Side-chain edits in a minibinder for the chaperone NapD

The target was the chaperone NapD from Colwelliaceae, or possibly one domain of it. Its binding site consisted mostly of beta strands, with a few loop residues.

Target sequence: MTSETTKQAEFHVASFVAQITPTCEDEFKDLITAIPGAEVHAISETGKIVFTIEATQQYIIGNYIDTIKSNTGLLTLAPVYHQYITEE

Starting 90-residue minibinder: DSEIIAVHAGNSDADIERFLDELRRHAPELARFFRDQVRRYRGRGYTVVAFLRRRREASGRLIMQLIIFWTPPGDDARDALLQRLAPYRQ

Folding the sequences together gives this model.
């Protein structure tokens, strides 16, 4: 039982499509999978990688995005839309 | 740990309404969110792929997550995502 004054933990998700230089795809996948709360959903034949990042605060996602944008294999990064609910 | 409940990829009115009915059965507020998204983006020529999944967080909290990809025409990321989601459609 965890019955301290219960704070509602925030749940934030950001979704992205990244275009990556083909020779950097594996490196980029490794970068994303090392991020806590990140998940790769698909990789296209032209080097597009669809992924999400989840975190308890929006600024955490922002920090990871800054790291991703500094990657030299990244050509473009476009956001995707999402929503969630908590059931319990 | 997680379960994909529904996948959606159609832009027609019939396809959109079918997915809205599915979302309403699970969470009316997700259906409202999806309808607002369709109103904003479909008229701009974007196409949609969306999926709904249920998962349990480490805290024990159960969440239901709707993820929506609005893609420009000709974007092969849509096809790649649909191939990945194909086992979960229907």
């Amino acid at each position: 039982m965890t019955s301290e004054t219960t704070k509602q933990a925030e749940f934030h998700v950001a979704s992205f499509v990244a275009q990556i230089t083909p020779t950097c795809e594996d490196e980029f996948k490794d970068l994303i999978t090392a991020i806590p709360g990140a998940e790769v959903h698909a990789i296209s034949e032209t080097g597009k990688i669809v992924f999400t990042i989840e975190a308890t605060q929006q600024y955490i996602i922002g920090n990871y995005i800054d790291t991703i944008k500094s990657n030299t294999g990244l050509l473009t990064l476009a956001p995707v839309y999402h929503q969630y609910i908590t059931e319990e | 740990d997680s379960e994909i409940i529904a996948v959606h990829a159609g832009n027609s009115d019939a396809d959109i309404e079918r997915f809205l009915d599915e979302l309403r059965r699970h969470a009316p507020e997700l259906a409202r969110f999806f309808r607002d998204q369709v109103r904003r983006y479909r008229g701009r020529g974007y196409t949609v792929v969306a999926f709904l999944r249920r998962r349990r967080e480490a805290s024990g909290r159960l969440i239901m997550q709707l993820i929506i990809f609005w893609t420009p025409p000709g974007d092969d990321a849509r096809d790649a995502l649909l191939q990945r989601l194909a086992p979960y459609r229907q």

The site offered nonpolar side chains such as target F11, V50 and I85, alongside polar and charged ones such as target H41, S44, K48 and E54. Below, target residues are always labelled as such, and all others belong to the binder. Every structure and binding effect described here was computed, and none was measured.

The predicted grip of the I63V variant on the target neither tightened nor loosened. In strand 3, isoleucine had rested against target F11, while the shorter valine met target T86 instead. The exchange appeared roughly even, and the starting design remained the running best.

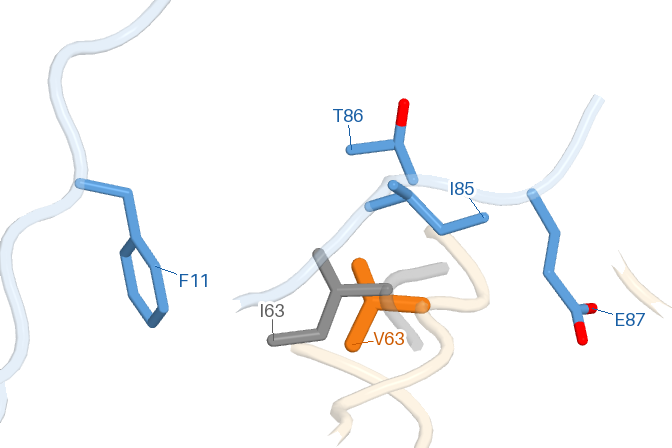
I63V near target F11 and T86, with the old side chain gray, the new one orange and target residues blue. Each close-up shows one of several predicted models, with close polar atoms joined by dashes; the text counts only contacts that most of the models share.

Next to the running best, the F33D variant was predicted to bind better. The helix 2 phenylalanine had lain against target H82 and Q83, whereas aspartate only grazed target Q83. Elsewhere, I68 gained a backbone hydrogen bond to target S15, and F69 reached target S15 and H41. Removing the ring may have let strand 3 settle more closely, although helix 2 lost other contacts. F33D was carried forward.

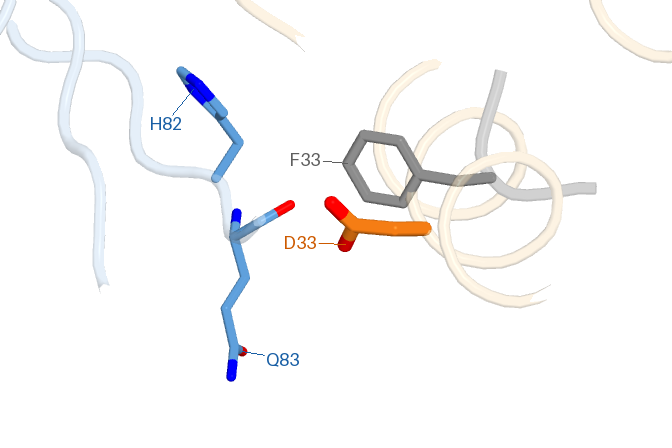
F33D beside target H82 and Q83.

Given F51I+R55H+A80L, the model expected greatly diminished binding. In strand 2, F51 had touched target H41 and R55 had formed a salt bridge with target E54, while A80 in helix 3 had sat against target S44. The variant could not be placed reliably, so lost charge pairing and crowding were only possible explanations.

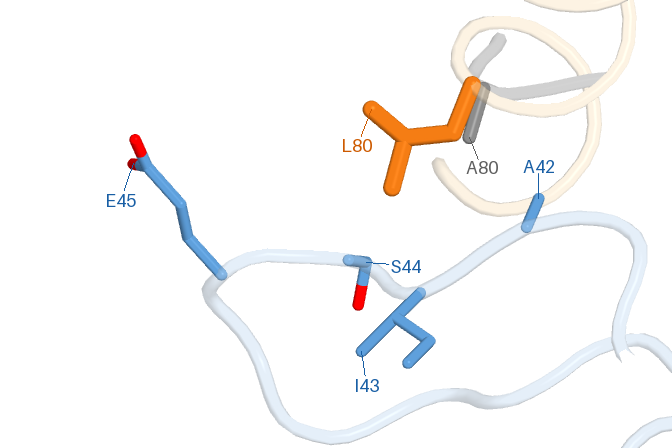
A80L near target A42, I43, S44 and E45.

Applied to this binder, L81K was predicted to be strongly detrimental. The helix 3 leucine had nestled against target A42 and V50. No dependable arrangement emerged with lysine, plausibly because burying a charge on that nonpolar patch was costly.

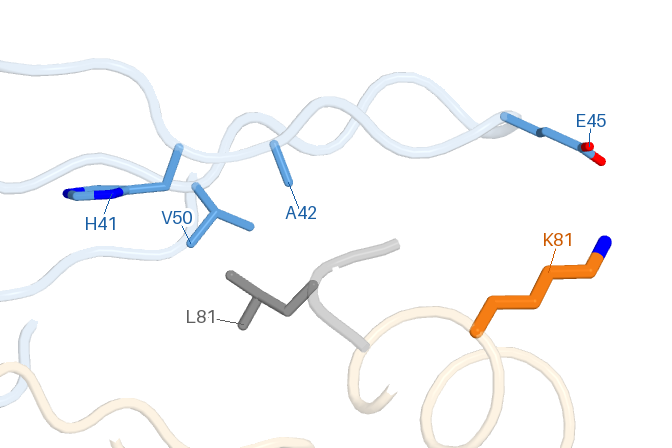
L81K laid onto the earlier design's pose, near target A42 and V50.

Adding E29W+L62N+A77Q was expected to make binding much weaker. E29 in helix 2 had contacted target I85, L62 in strand 3 had skimmed the end of the target chain, and A77 in helix 3 had leaned on target K48. The new complex was too uncertain to interpret, and no single edit could be blamed.

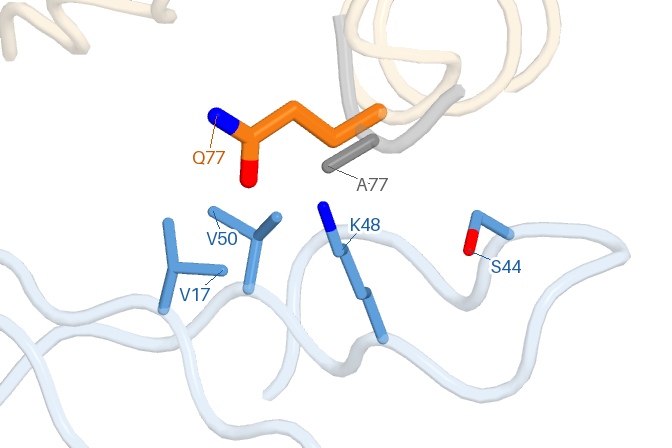
A77Q near target S44, K48 and V50.

Consider D76V, which badly hurt predicted binding. This helix 3 aspartate had made hydrogen bonds to target S44 and T46 and a salt bridge with target K48. A valine side chain can do neither, which probably explained why the model found no convincing placement.

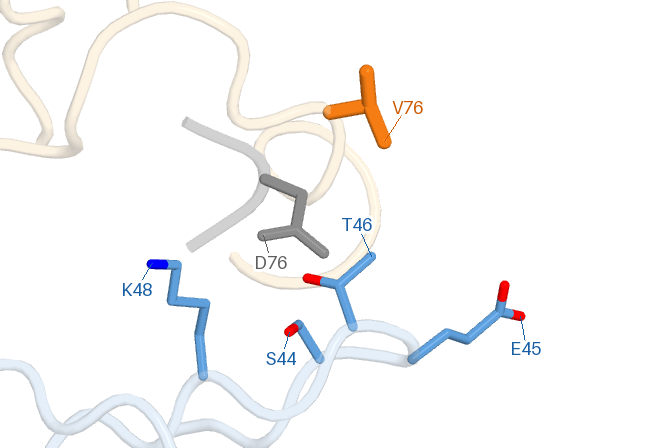
D76V near target S44, T46 and K48.

The modelled grip of the L66Y+T71F variant tightened. In strand 3, the backbone hydrogen bond from position 66 moved from target H82 to target Q83. T71 had only brushed target V17, whereas phenylalanine covered target V17 and V50, a nonpolar surface suited to its ring. Both edits were kept, with their separate effects unresolved.

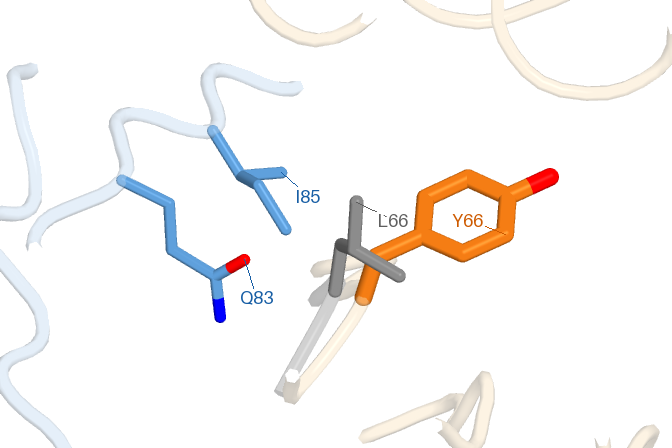
L66Y near target Q83 and I85.

Compared with the running best, E57T+W70A+R84T bound better in the model. Position 57 in strand 2 still just grazed target F11, as position 70 in strand 3 did target V80. In helix 3, threonine kept arginine's hydrogen bond to the backbone of target H41. D76 gained a hydrogen bond to the backbone of target E45, but contacts at the edited positions did not explain the improvement. All three edits were carried forward.

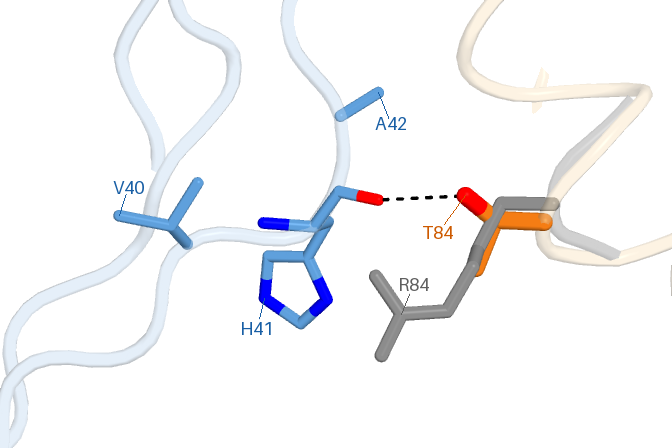
R84T near target V40, H41 and A42.

With A77V, the model expected diminished binding. Alanine had touched target K48, and valine also reached target A42, S44 and V50. However, D76 lost its hydrogen bonds to the backbone of target E45 and T46, and A80 left target S44. The extra bulk may have pushed helix 3 away from more valuable contacts.

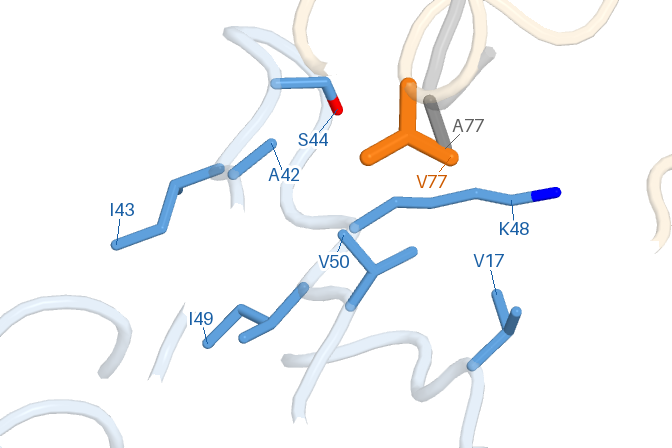
A77V among target A42, S44, K48 and V50.

L30R was predicted to be detrimental to binding. The helix 2 leucine had made only glancing contact with target Q83, and arginine did little more with target Q83 and Y84. It may have introduced a bulky charge without a partner, though the contacts gave no clear cause.

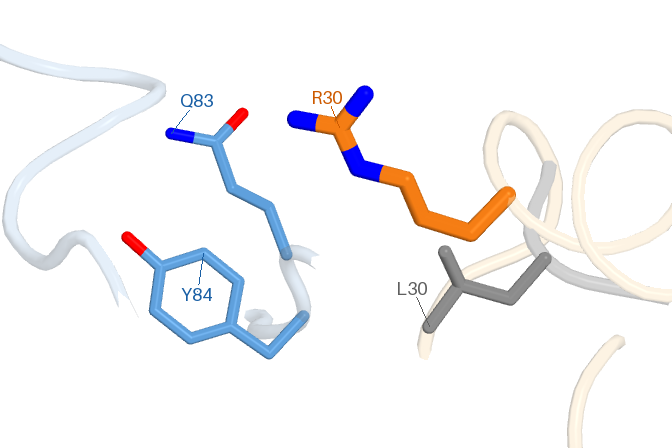
L30R beside target Q83 and Y84.

Adding D33E+F69M+A80G made computed binding far weaker. E33 gained a hydrogen bond to target Y81, but G80 lost alanine's contact with target S44. In strand 3, F69 had spanned target S15, H41, V50 and T52, while methionine met only target V50 and V80. The backbone hydrogen bond from I68 to target S15 also disappeared. Loss of the broad ring was a plausible cause, but it was not tested alone.

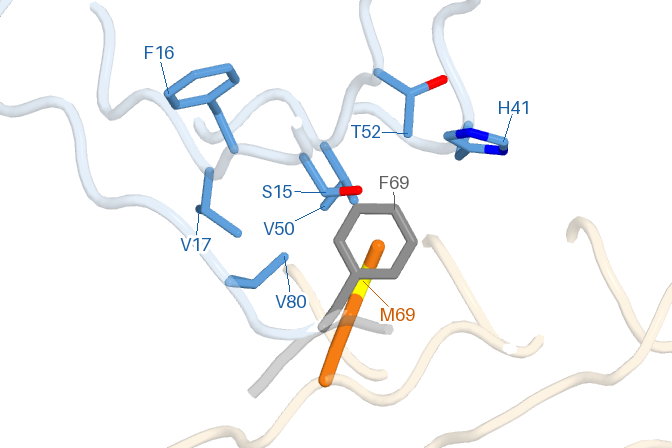
F69M among target S15, H41, V50, T52 and V80.

Take F51S+R61Y+I63R, which hurt predicted binding. Serine gave up the contact of F51 with target H41, and tyrosine removed the salt bridge between R61 in strand 3 and target E87. R63 still lay against target F11. New hydrogen bonds elsewhere apparently did not compensate.

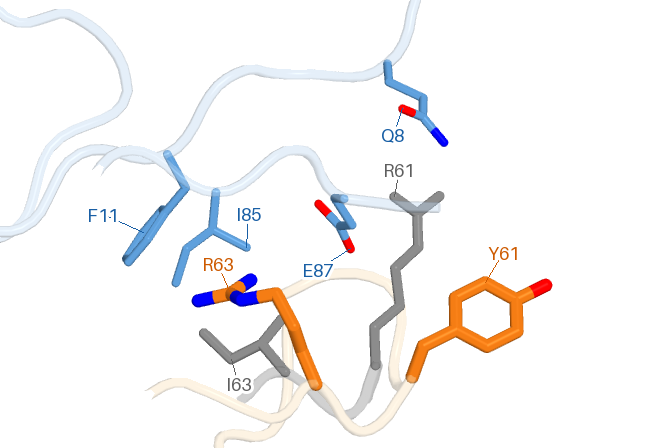
I63R and R61Y near target F11, I85 and E87.

The predicted grip of the D33M+I67N variant loosened. Methionine reached target H82, where aspartate had no steady contact, and position 67 in strand 3 stayed against target T52. Renewed bulk at position 33 or a polar amide replacing nonpolar packing at position 67 could have been responsible.

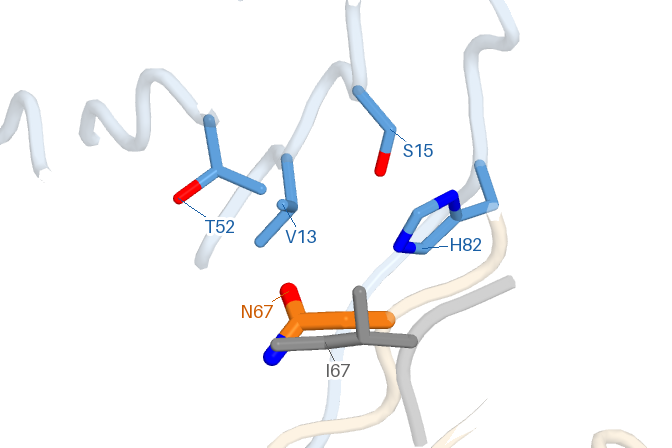
I67N near target V13, S15 and T52.

Next to the running best, L30G was predicted to bind about equally well, and it was not adopted. Glycine lost leucine's faint contact with target Q83. Together with L30R, this suggested that removing the side chain cost less than introducing a long, charged one.

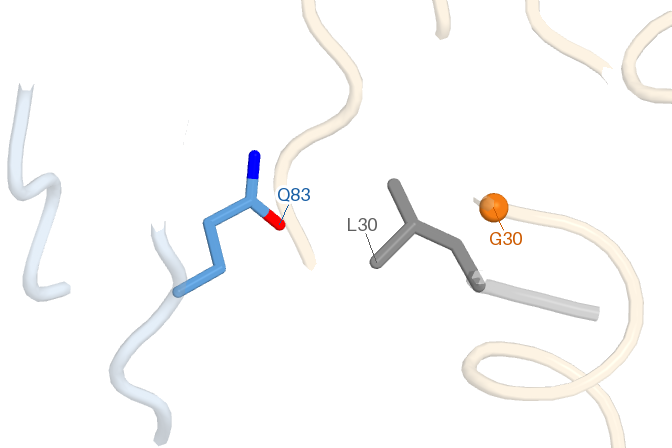
L30G beside target Q83.

Given D33E+R55E+F71N, the model expected sharply diminished binding and produced no trustworthy complex. D33 had lacked a steady partner, but R55 had paired with target E54 and F71 had covered target V17. Repulsion between glutamates and loss of nonpolar packing were both reasonable suspects.

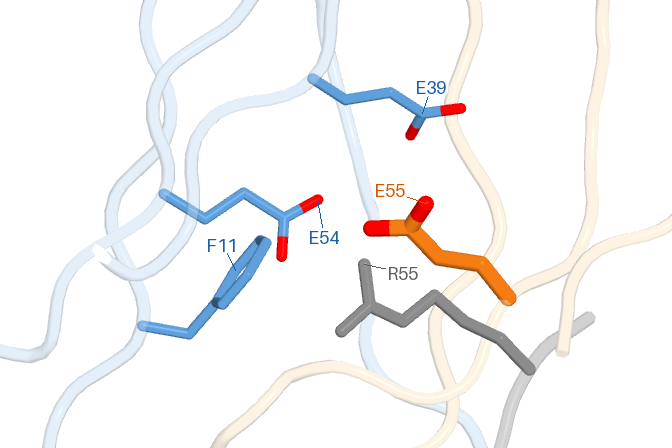
R55E near target F11, E39 and E54.

Applied to the running best, D33W+F69E was predicted to be highly detrimental. It put a large ring at position 33 and a charge where F69 had fitted against target S15, H41, V50 and T52. Either could have disrupted the interface, but the uncertain placement left the new contacts unknown.

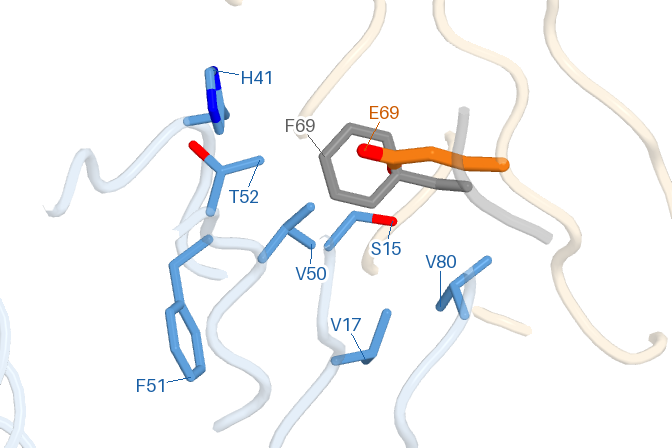
F69E laid onto the earlier design's pose, near target S15, H41, V50 and T52.

Adding L62I was expected to leave binding essentially unchanged. Leucine had scarcely reached target E88, and isoleucine had no consistent partner, so this side chain probably contributed little. The edit was not kept.

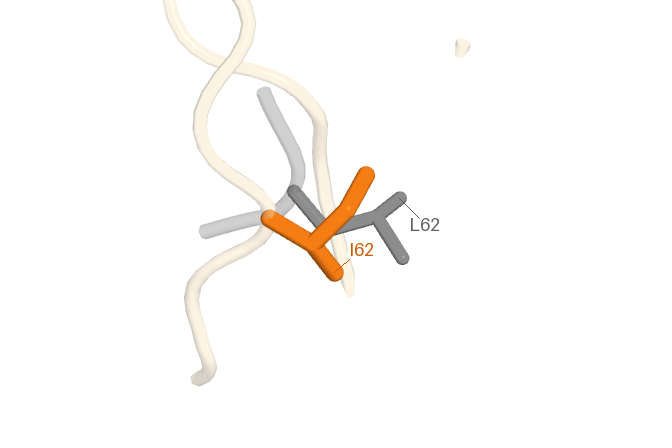
L62I, with no target residue close enough to be drawn.

Now consider M64F+L81I, which made no clear difference to predicted binding and was also left behind. Position 64 in strand 3 still only brushed target I85, while position 81 shifted from target V50 to target H41 and A42. Unlike lysine, isoleucine kept position 81 nonpolar, which may have been why it was tolerated.

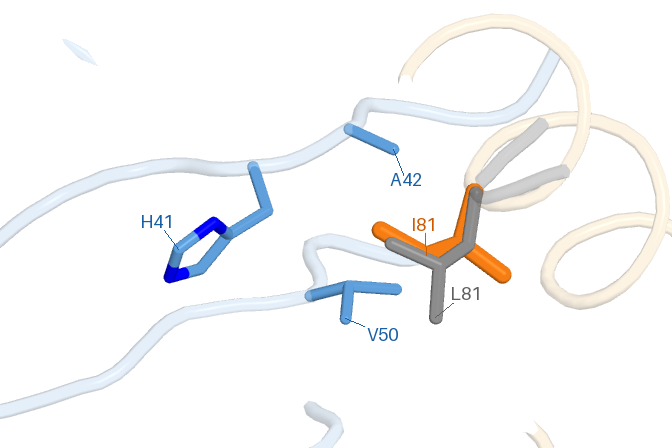
L81I near target H41, A42 and V50.

The modelled grip of the Y66L variant tightened greatly. Tyrosine had rested against target Q83. The restored leucine lay against target Y81 and made a backbone hydrogen bond to target Q83, as did M64, suggesting that the smaller side chain allowed closer strand pairing. The edit was kept. It also hinted that T71F had driven the earlier joint gain, although other positions had changed in between.

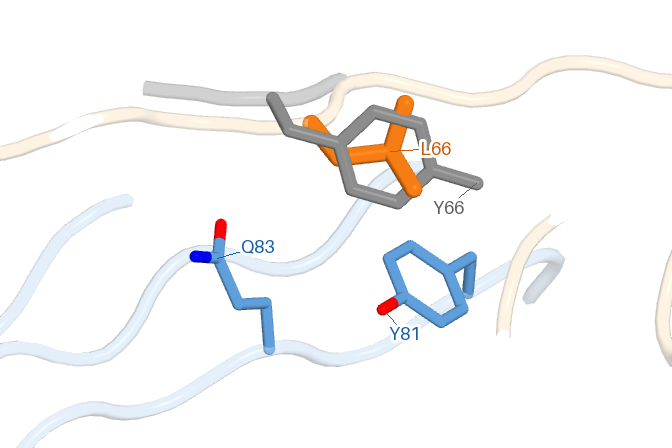
Y66L beside target Y81 and Q83.

That design was the overall best. It carried F33D+E57T+W70A+T71F+R84T and was predicted to bind far better than the start, with a confidently modelled interface.

Final sequence: DSEIIAVHAGNSDADIERFLDELRRHAPELARDFRDQVRRYRGRGYTVVAFLRRRRTASGRLIMQLIIFAFPPGDDARDALLQTLAPYRQ

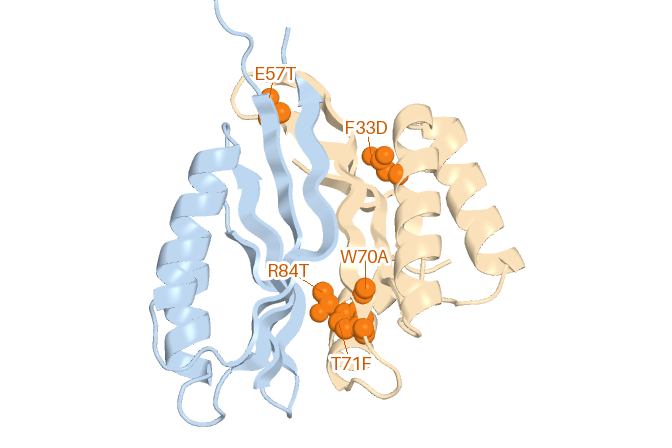
The whole final complex, with the target pale blue, the binder pale orange and side chains that differ from the start as orange spheres.

For this target, the predictions favored a binder strand held by backbone hydrogen bonds to target Q83 and S15 and lined with nonpolar side chains. That meant leucine rather than tyrosine at position 66 against target Y81, I67 against target V13 and T52, and phenylalanines at 69 and 71 around target V50, though the evidence for positions 67, 69 and 71 came from combined edits. In helix 3, they favored aspartate at 76 for target S44 and T46, a small alanine at 77 and probably at 80, and an aliphatic residue at 81. Aspartate was preferred to phenylalanine at 33, and combined edits supported keeping F51 by target H41 and arginines at 55 and 61 by target E54 and E87. The changes to avoid, by these predictions, were a positive charge at 30 or 81, loss of the polar anchor at 76, and added bulk at 77, even when it brought new contacts.